# A helical minibinder on a FixG Ig-like domain

The surface this binder covers is mostly β-strand, bordered by loops, and mixes nonpolar side chains with charged ones and accessible backbone groups. It belongs to a FixG Ig-like domain-containing protein from Pseudoalteromonas. The binder has 70 residues and meets it with two helices.

Target sequence: MLTWLLQRTPIEVSVLRDRNALYRVNFEGLVENPYTLTIINKTQQLVHYRVAISGLDVAKLQSPQLTAVEAGQMKRIPVTVVADGYDLPNKLNALDFVSTAEEDHSIKASISSVFYRD

Starting binder: NALEAFLELQELSEYVMEIVFYLVRMGNEDAALRLYEAFEEYHRERMEEIEEEREEEEEEERRAAAAASQ

Here is the predicted structure of the unmutated complex.
């Protein structure tokens, strides 16, 4: 019973940073961190996911607005987070990625990550 | 199975991230960065294994569906 209850979340999300870059500075002097998200759709339907960030208000997410994931599938989504380095308190800054189903906003998952500032 | 492995990895990731940011709060960003980088390498390797396992599970599901439709 408990295992069944623990496995009832309809989506899962994971994040990895890009292998070769902690960060880069763009032509406007802003710090960019590149990531790859993995979303698992555990439902029996095609779902469109919207990705957002939270926990780091000074940062902005650059991602596709919606990502379609087939029933039971995993999909990788490249995203970039951008912030002004002067607005960041630490070298390592906490943020969360949140993935939400467009069809049912109560279906969402989040994962913690790091934003590097040099 | 792949889903169970993924859920276990997510739980570990959350635990590791709590330690990482505890170290940042204590002023030890060097230790925090080293822990995060070590875990991210492990996380990447585990995700590759999990994705391969899921692909095998999906292929088995497709074969079973095809057999049932014959």
């Amino acid at each position: 019973m408990l295992t069944w209850l623990l496995q009832r979340t309809p989506i899962e999300v994971s994040v990895l940073r890009d292998r070769n870059a902690l960060y880069r500075v763009n032509f406007e002097g802003l710090v960019e961190n590149p990531y790859t998200l993995t979303i698992i759709n555990k439902t029996q339907q095609l779902v469109h996911y919207r990705v957002a960030i939270s926990g780091l208000d000074v940062a902005k997410l650059q991602s596709p607005q919606l990502t379609a994931v087939e029933a039971g599938q995993m999909k990788r989504i490249p995203v970039t987070v951008v912030a002004d380095g002067y607005d960041l308190p630490n070298k390592l800054n906490a943020l969360d990625f949140v993935s939400t189903a467009e069809e049912d906003h109560s279906i969402k998952a989040s994962i913690s990550s790091v934003f590097y500032r040099d | 199975n792949a889903l169970e492995a993924f859920l276990e990895l997510q739980e570990l990731s959350e635990y590791v991230m709590e330690i990482v940011f505890y170290l940042v709060r204590m002023g030890n960003e060097d230790a925090a960065l080293r822990l995060y980088e070590a875990f991210e390498e492990y996380h990447r390797e585990r995700m590759e294994e999990i994705e391969e396992e899921r692909e095998e599970e999906e292929e088995e599901e497709r074969r079973a569906a095809a057999a049932a439709s014959q």

All structures and binding effects here are computed, and none is measured. Each step makes substitutions in the parent sequence, meaning the best binder so far, and is compared with it.

## Step 1: R44W and E58R

What happens when helix 2 takes both R44W and E58R?

Prediction: The pair outperforms the starting binder in silico and becomes the parent sequence.

Binder Arg44 lies against target Leu16 and Arg19, close to the latter's like charge. Tryptophan keeps both neighbors and removes that presumed repulsion, though a hydrogen bond to the target's Arg17 backbone goes. Arg58 trades glutamate's hydrogen bond with target Gln73 for one to the Ala71 backbone, and binder Glu14 gains bonds to target Ser112. Neither substitution can be credited alone.

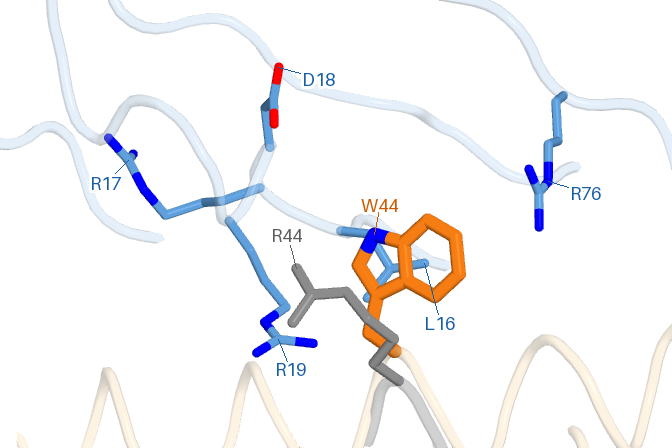
R44W, with the old side chain gray, the new one orange, and target residues including Leu16, Arg17 and Arg19 blue. The close-ups each come from a single predicted structure, whose polar contacts are dashed; the text goes by what most predictions agree on, which may be fewer bonds.

## Step 2: E11M and R54K

How does the binder fare with E11M in helix 1 and R54K in helix 2?

Prediction: It underperforms by a wide margin in silico, and both substitutions are dropped.

Position 11 has no lasting target contact with either side chain. Lys54 retains arginine's hydrogen bond to the target's Gly72 backbone and its contact with Met74, but fits less closely against Gly72. Binder His43 also loses its bond to target Ser14. These modest changes hardly explain so large a drop, and either substitution could be responsible.

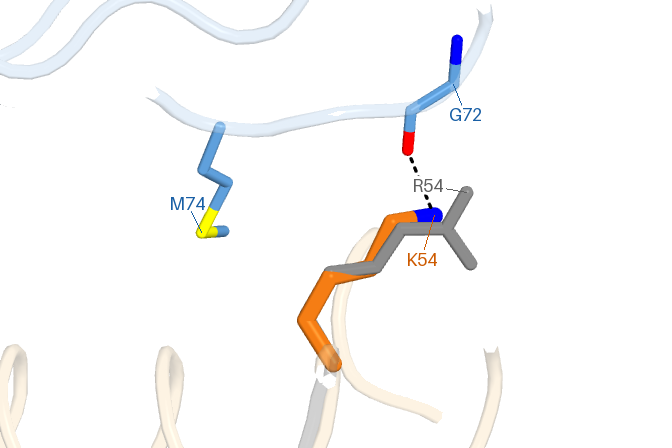
R54K beside target Gly72 and Met74.

## Step 3: S13N

What does S13N do in helix 1?

Prediction: It is expected to stabilize the complex and joins the parent sequence.

Binder Ser13 has no steady partner on the target. Asparagine touches target Ile111 and hydrogen-bonds to the Ser112 backbone, suggesting that its longer amide side chain bridges a gap serine cannot. The gain comes even though binder Phe6 loses target Met74 and binder Glu14 loses Ile111.

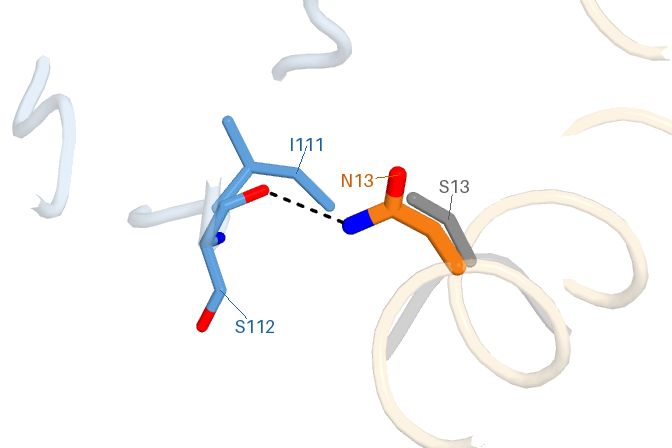
S13N with target Ile111 and Ser112.

## Step 4: L33Y

How does helix 2 respond to L33Y?

Prediction: The variant performs about the same in silico, so Leu33 stays.

Both leucine and tyrosine rest against target Leu92 and Tyr116. The site apparently has room for a ring, but the extra bulk and hydroxyl find no new partner.

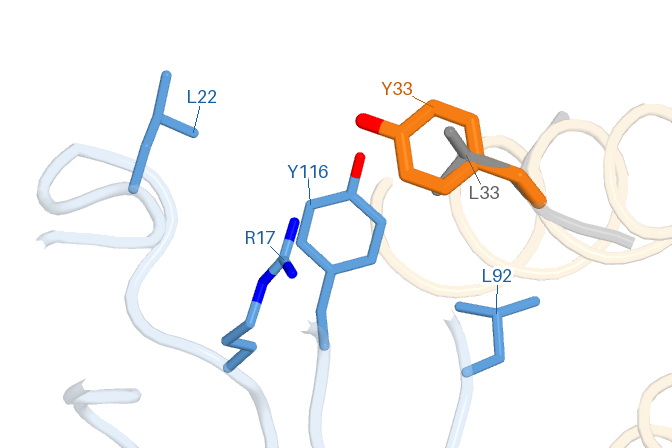
L33Y near target Leu92 and Tyr116.

## Step 5: E37Y

What follows from E37Y in helix 2?

Prediction: Modelled stability is essentially unchanged, and the substitution is not kept.

Binder Glu37 only grazes target Leu22, whereas tyrosine settles against it. Elsewhere, binder Phe6 regains target Met74 and binder Trp44 bonds to the target's Arg17 backbone. A ring suits a leucine neighbor chemically, yet added contacts need not improve a design.

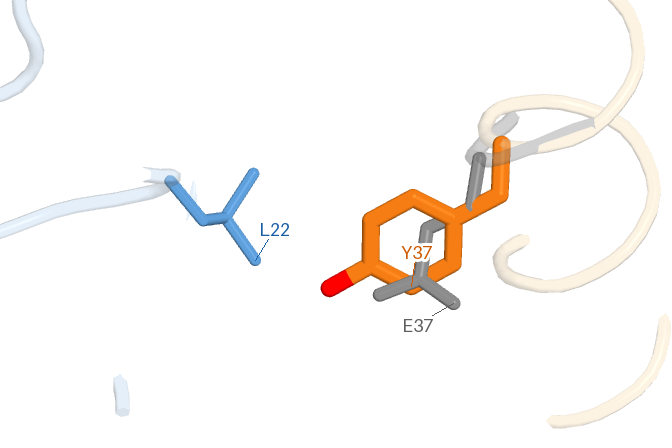
E37Y next to target Leu22.

## Step 6: F21M and W44E

What is the effect of combining F21M in helix 1 with W44E in helix 2?

Prediction: The pair matches the parent sequence in silico and is set aside.

Binder Phe21 spans target Leu92, Asn93, Ala94 and Val114, while methionine here reaches only Ala94. Glu44 keeps tryptophan's contact with target Leu16 and forms a salt bridge with Arg19. Binder Glu40 exchanges its bond to the target's Arg17 backbone for a salt bridge with that residue. Charge pairing may offset lost packing, but this step cannot separate the effects.

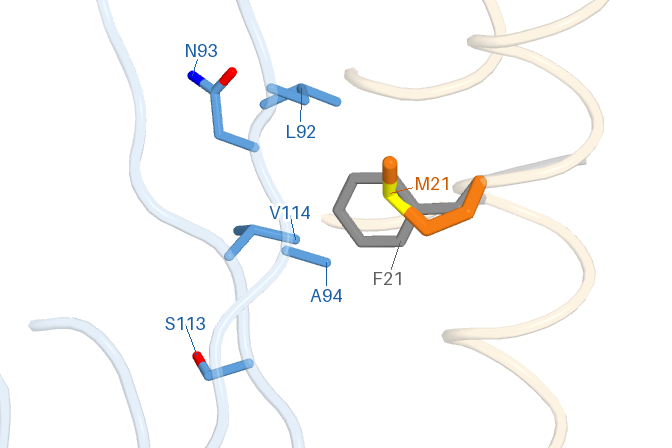
F21M with target Leu92, Asn93, Ala94 and Val114.

## Step 7: M47Y

How does M47Y in helix 2 affect the complex?

Prediction: It is predicted to destabilize the complex, so Met47 remains.

Methionine sits against target Leu16 and Thr38. Tyrosine keeps Leu16, leaves Thr38 and hydrogen-bonds to Arg76. Meanwhile, binder Phe6 loses target Glu12, Val13 and Ser14 and picks up Met74. The rigid ring may disturb the seating of helix 1, costing more than the new bond returns.

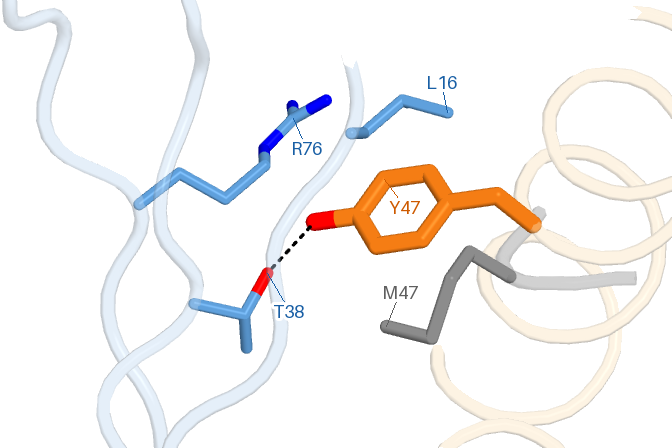
M47Y among target Leu16, Thr38 and Arg76.

## Step 8: F21G

What happens with F21G in helix 1?

Prediction: This variant underperforms in silico and is discarded.

Glycine gives up all of phenylalanine's contacts with target Leu92, Asn93, Ala94 and Val114. Binder Met17 and Val24 also lose target Val114 and Leu92, respectively. The likely cost is an uncovered nonpolar patch, perhaps compounded by glycine's tendency to loosen helices.

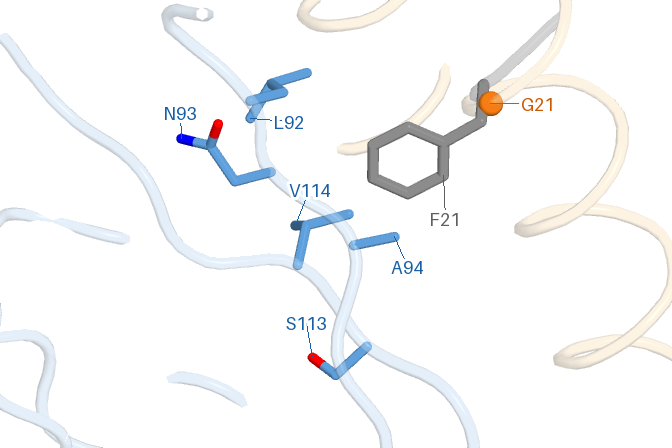
F21G facing target Leu92, Asn93, Ala94 and Val114.

## Step 9: A2D

What comes of A2D, near the start of helix 1?

Prediction: The computed complex is destabilized, and Ala2 is retained.

Neither alanine nor aspartate holds a contact with the target. Hydrogen bonds vanish elsewhere, from binder His43 to target Ser14 and from binder Arg54 and Arg58 to the target's Gly72 backbone. Local contacts do not explain why.

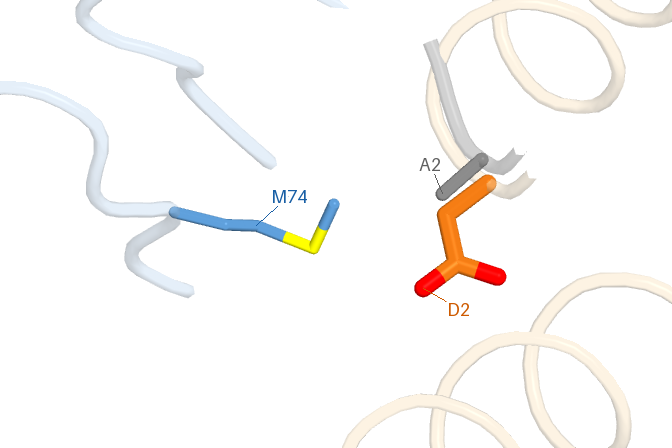
A2D, shown with target Met74.

## Step 10: E45W

What does E45W change in helix 2?

Prediction: It makes no appreciable difference in silico and is not carried forward.

Binder Glu45 brushes target Arg19, and tryptophan finds no lasting partner. Binder Glu48 gains a salt bridge with target Arg76, while binder Met17 loses target Val114. Position 45 seems too peripheral to use a large ring.

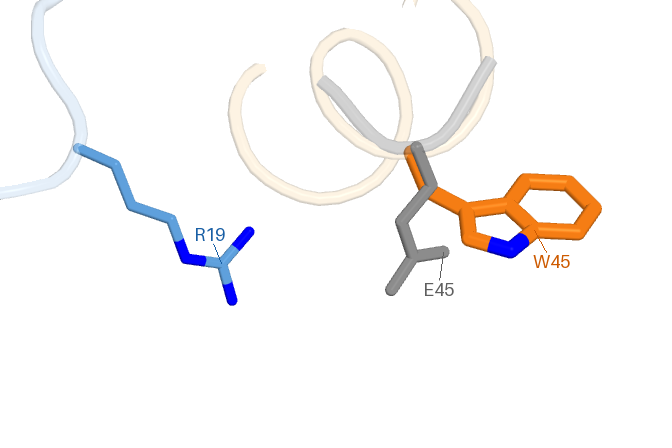
E45W and target Arg19.

## Step 11: H43Y

How does H43Y in helix 2 compare with the parent sequence?

Prediction: Tyrosine underperforms histidine in silico, so His43 stays.

Histidine hydrogen-bonds to target Ser14 and leans on Leu16. Tyrosine touches both but lacks the bond, and binder Arg58 loses its bond to the target's Gly72 backbone. The smaller ring probably places a polar atom where Ser14 can use it, which tyrosine's more distant hydroxyl does not.

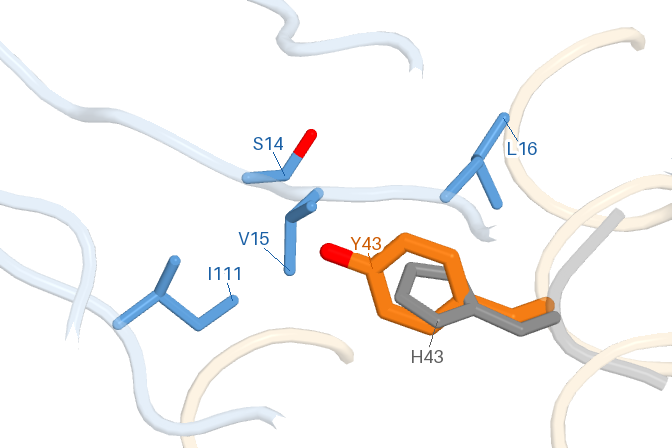
H43Y beside target Ser14 and Leu16.

## Step 12: F21I

What is the result of F21I in helix 1?

Prediction: Isoleucine is expected to destabilize the complex and is not adopted.

Of phenylalanine's target partners, only Ala94 remains, and binder Leu33 loses target Leu92. Methionine has similarly sparse contact in step 6 without an overall penalty, although it is paired with W44E there. Lost contacts may therefore be only part of the explanation, with isoleucine's short, β-branched shape also fitting poorly.

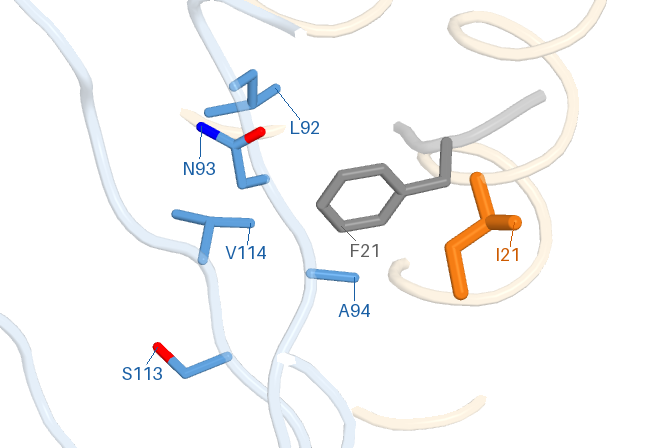
F21I with target Leu92, Ala94 and Val114.

## Step 13: F6R

How does helix 1 fare with F6R?

Prediction: The variant falls behind the parent sequence in silico, and Phe6 is kept.

Phenylalanine covers target Glu12, Val13, Ser14, Thr38 and Ile40. Arginine retains only Ile40 and forms no salt bridge with Glu12. Binder Leu3, Leu7 and His43 also lose their links to target Lys42, Glu12 and Ser14, respectively. The flat ring appears to seat this end of the helix better than a flexible, charged chain.

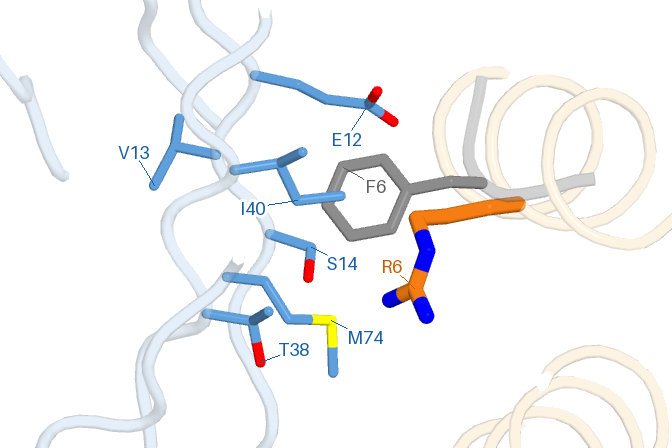
F6R with target Glu12, Val13, Ser14, Thr38 and Ile40.

## Step 14: F21Y

What does F21Y do in helix 1?

Prediction: It is predicted to destabilize the complex severely and is dropped.

The binder adopts a different pose. Tyrosine keeps target Ala94, leaves Leu92, Asn93 and Val114, touches Ser112 and hydrogen-bonds to Asp96. One plausible reading is that the original site cannot accommodate the hydroxyl, which finds a partner only in a less favorable arrangement.

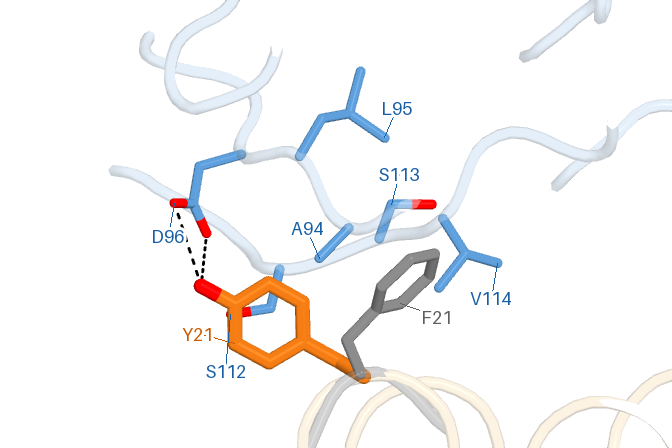
F21Y with target Ala94, Asp96, Ser112 and Val114, the old binder overlaid on the new pose.

## Step 15: V24N

How does the complex respond to V24N in helix 1?

Prediction: Its modelled stability falls, leaving Val24 in place.

Valine nestles against target Asn90 and Leu92, whereas asparagine only skims them. Binder Met17 also loses target Val114. A polar amide is probably a poor cover for the target's leucine.

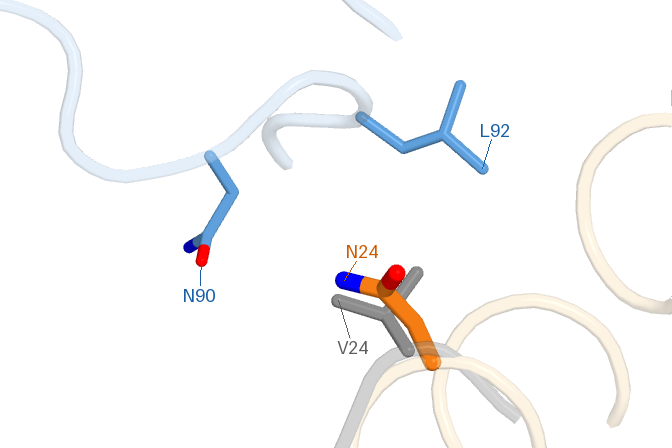
V24N near target Asn90 and Leu92.

## Step 16: R54Y

What follows from R54Y in helix 2?

Prediction: Tyrosine outperforms arginine in silico and enters the parent sequence.

It preserves the hydrogen bond to the target's Gly72 backbone and the contact with Met74, and also lies against Gly72. Binder Trp44 and Arg58 gain bonds to the backbones of target Arg17 and Ala71, respectively, and binder Phe6 regains target Met74, while binder Met47 loses target Thr38. Positive charge is evidently unnecessary here. Since Lys54 also makes the Gly72 bond in step 2, the advantage may lie in the ring's fit.

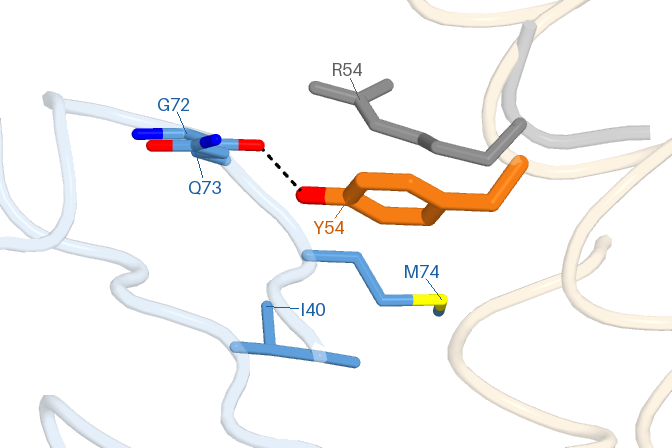
R54Y against target Gly72 and Met74.

## Step 17: F21M

What does F21M in helix 1 do on its own?

Prediction: It comes out level with the parent sequence in silico, and Phe21 stays.

This time methionine reaches the same target residues as phenylalanine: Leu92, Asn93, Ala94 and Val114. Binder Met17 loses Val114. A long, flexible, nonpolar chain can apparently stand in for the ring.

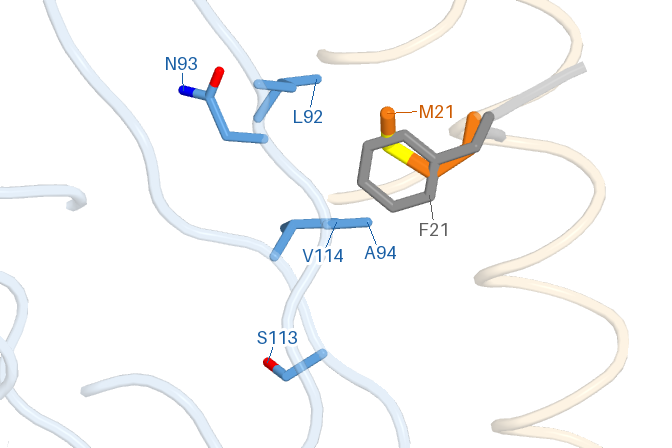
F21M alongside target Leu92, Asn93, Ala94 and Val114.

## Step 18: L33M and W44E

What happens when helix 2 carries both L33M and W44E?

Prediction: Computed stability holds roughly steady, and neither substitution is kept.

Met33 preserves leucine's contacts with target Leu92 and Tyr116. Glu44 keeps target Leu16 but loses tryptophan's contact with Arg19 and its bond to the Arg17 backbone, with no salt bridge this time. Together with step 6, this suggests that tryptophan is not essential, although W44E is never tested alone.

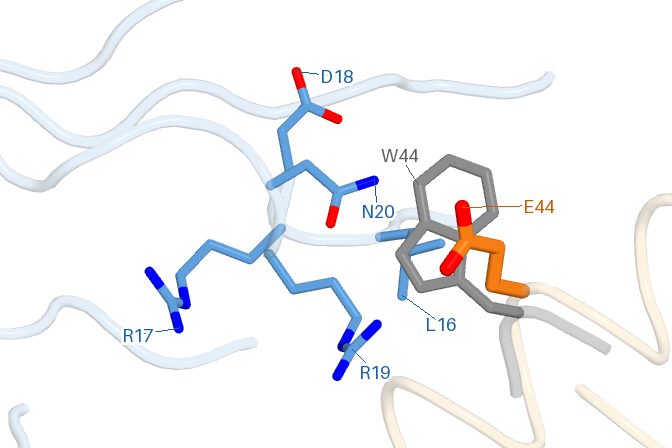
W44E with target Leu16, Arg17 and Arg19.

## The resulting binder

The best design comes from step 16. It carries S13N, R44W, R54Y and E58R, far outperforms the starting binder in silico, and has a confidently predicted interface.

Final binder: NALEAFLELQELNEYVMEIVFYLVRMGNEDAALRLYEAFEEYHWERMEEIEEEYEEEREEERRAAAAASQ

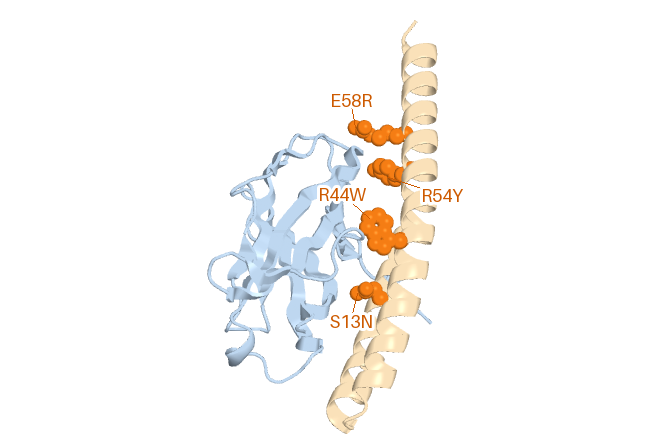
The whole final complex, with the target pale blue, the binder pale orange, and side chains that differ from the start as orange spheres.

## What this target wants from a binder

The predictions favor nonpolar cover at both ends of the helix 1 contact surface. Binder Phe6 lies across the target's Glu12 to Ser14 stretch and Ile40. Binder position 21, as phenylalanine or methionine, covers target Leu92, Ala94 and Val114, with binder Val24 alongside. Binder position 33 accepts leucine, tyrosine or, in a paired test, methionine.

They also favor well-placed hydrogen bonds: binder Asn13 to the target's Ser112 backbone, binder His43 to target Ser14, and binder Tyr54 to the target's Gly72 backbone. Flexible Met47 suits the space beside target Leu16. Binder Trp44 and Arg58 help as a pair, and neutral or acidic side chains at position 44 seem compatible with target Arg19.

The substitutions to avoid, by these predictions, are tyrosine above all at binder position 21, glycine or isoleucine there, arginine at 6, asparagine at 24, and tyrosine at 43 or 47. A2D and the E11M and R54K pair are also disfavored, for unclear reasons. Aromatic rings at peripheral positions 37 and 45 bring no predicted gain.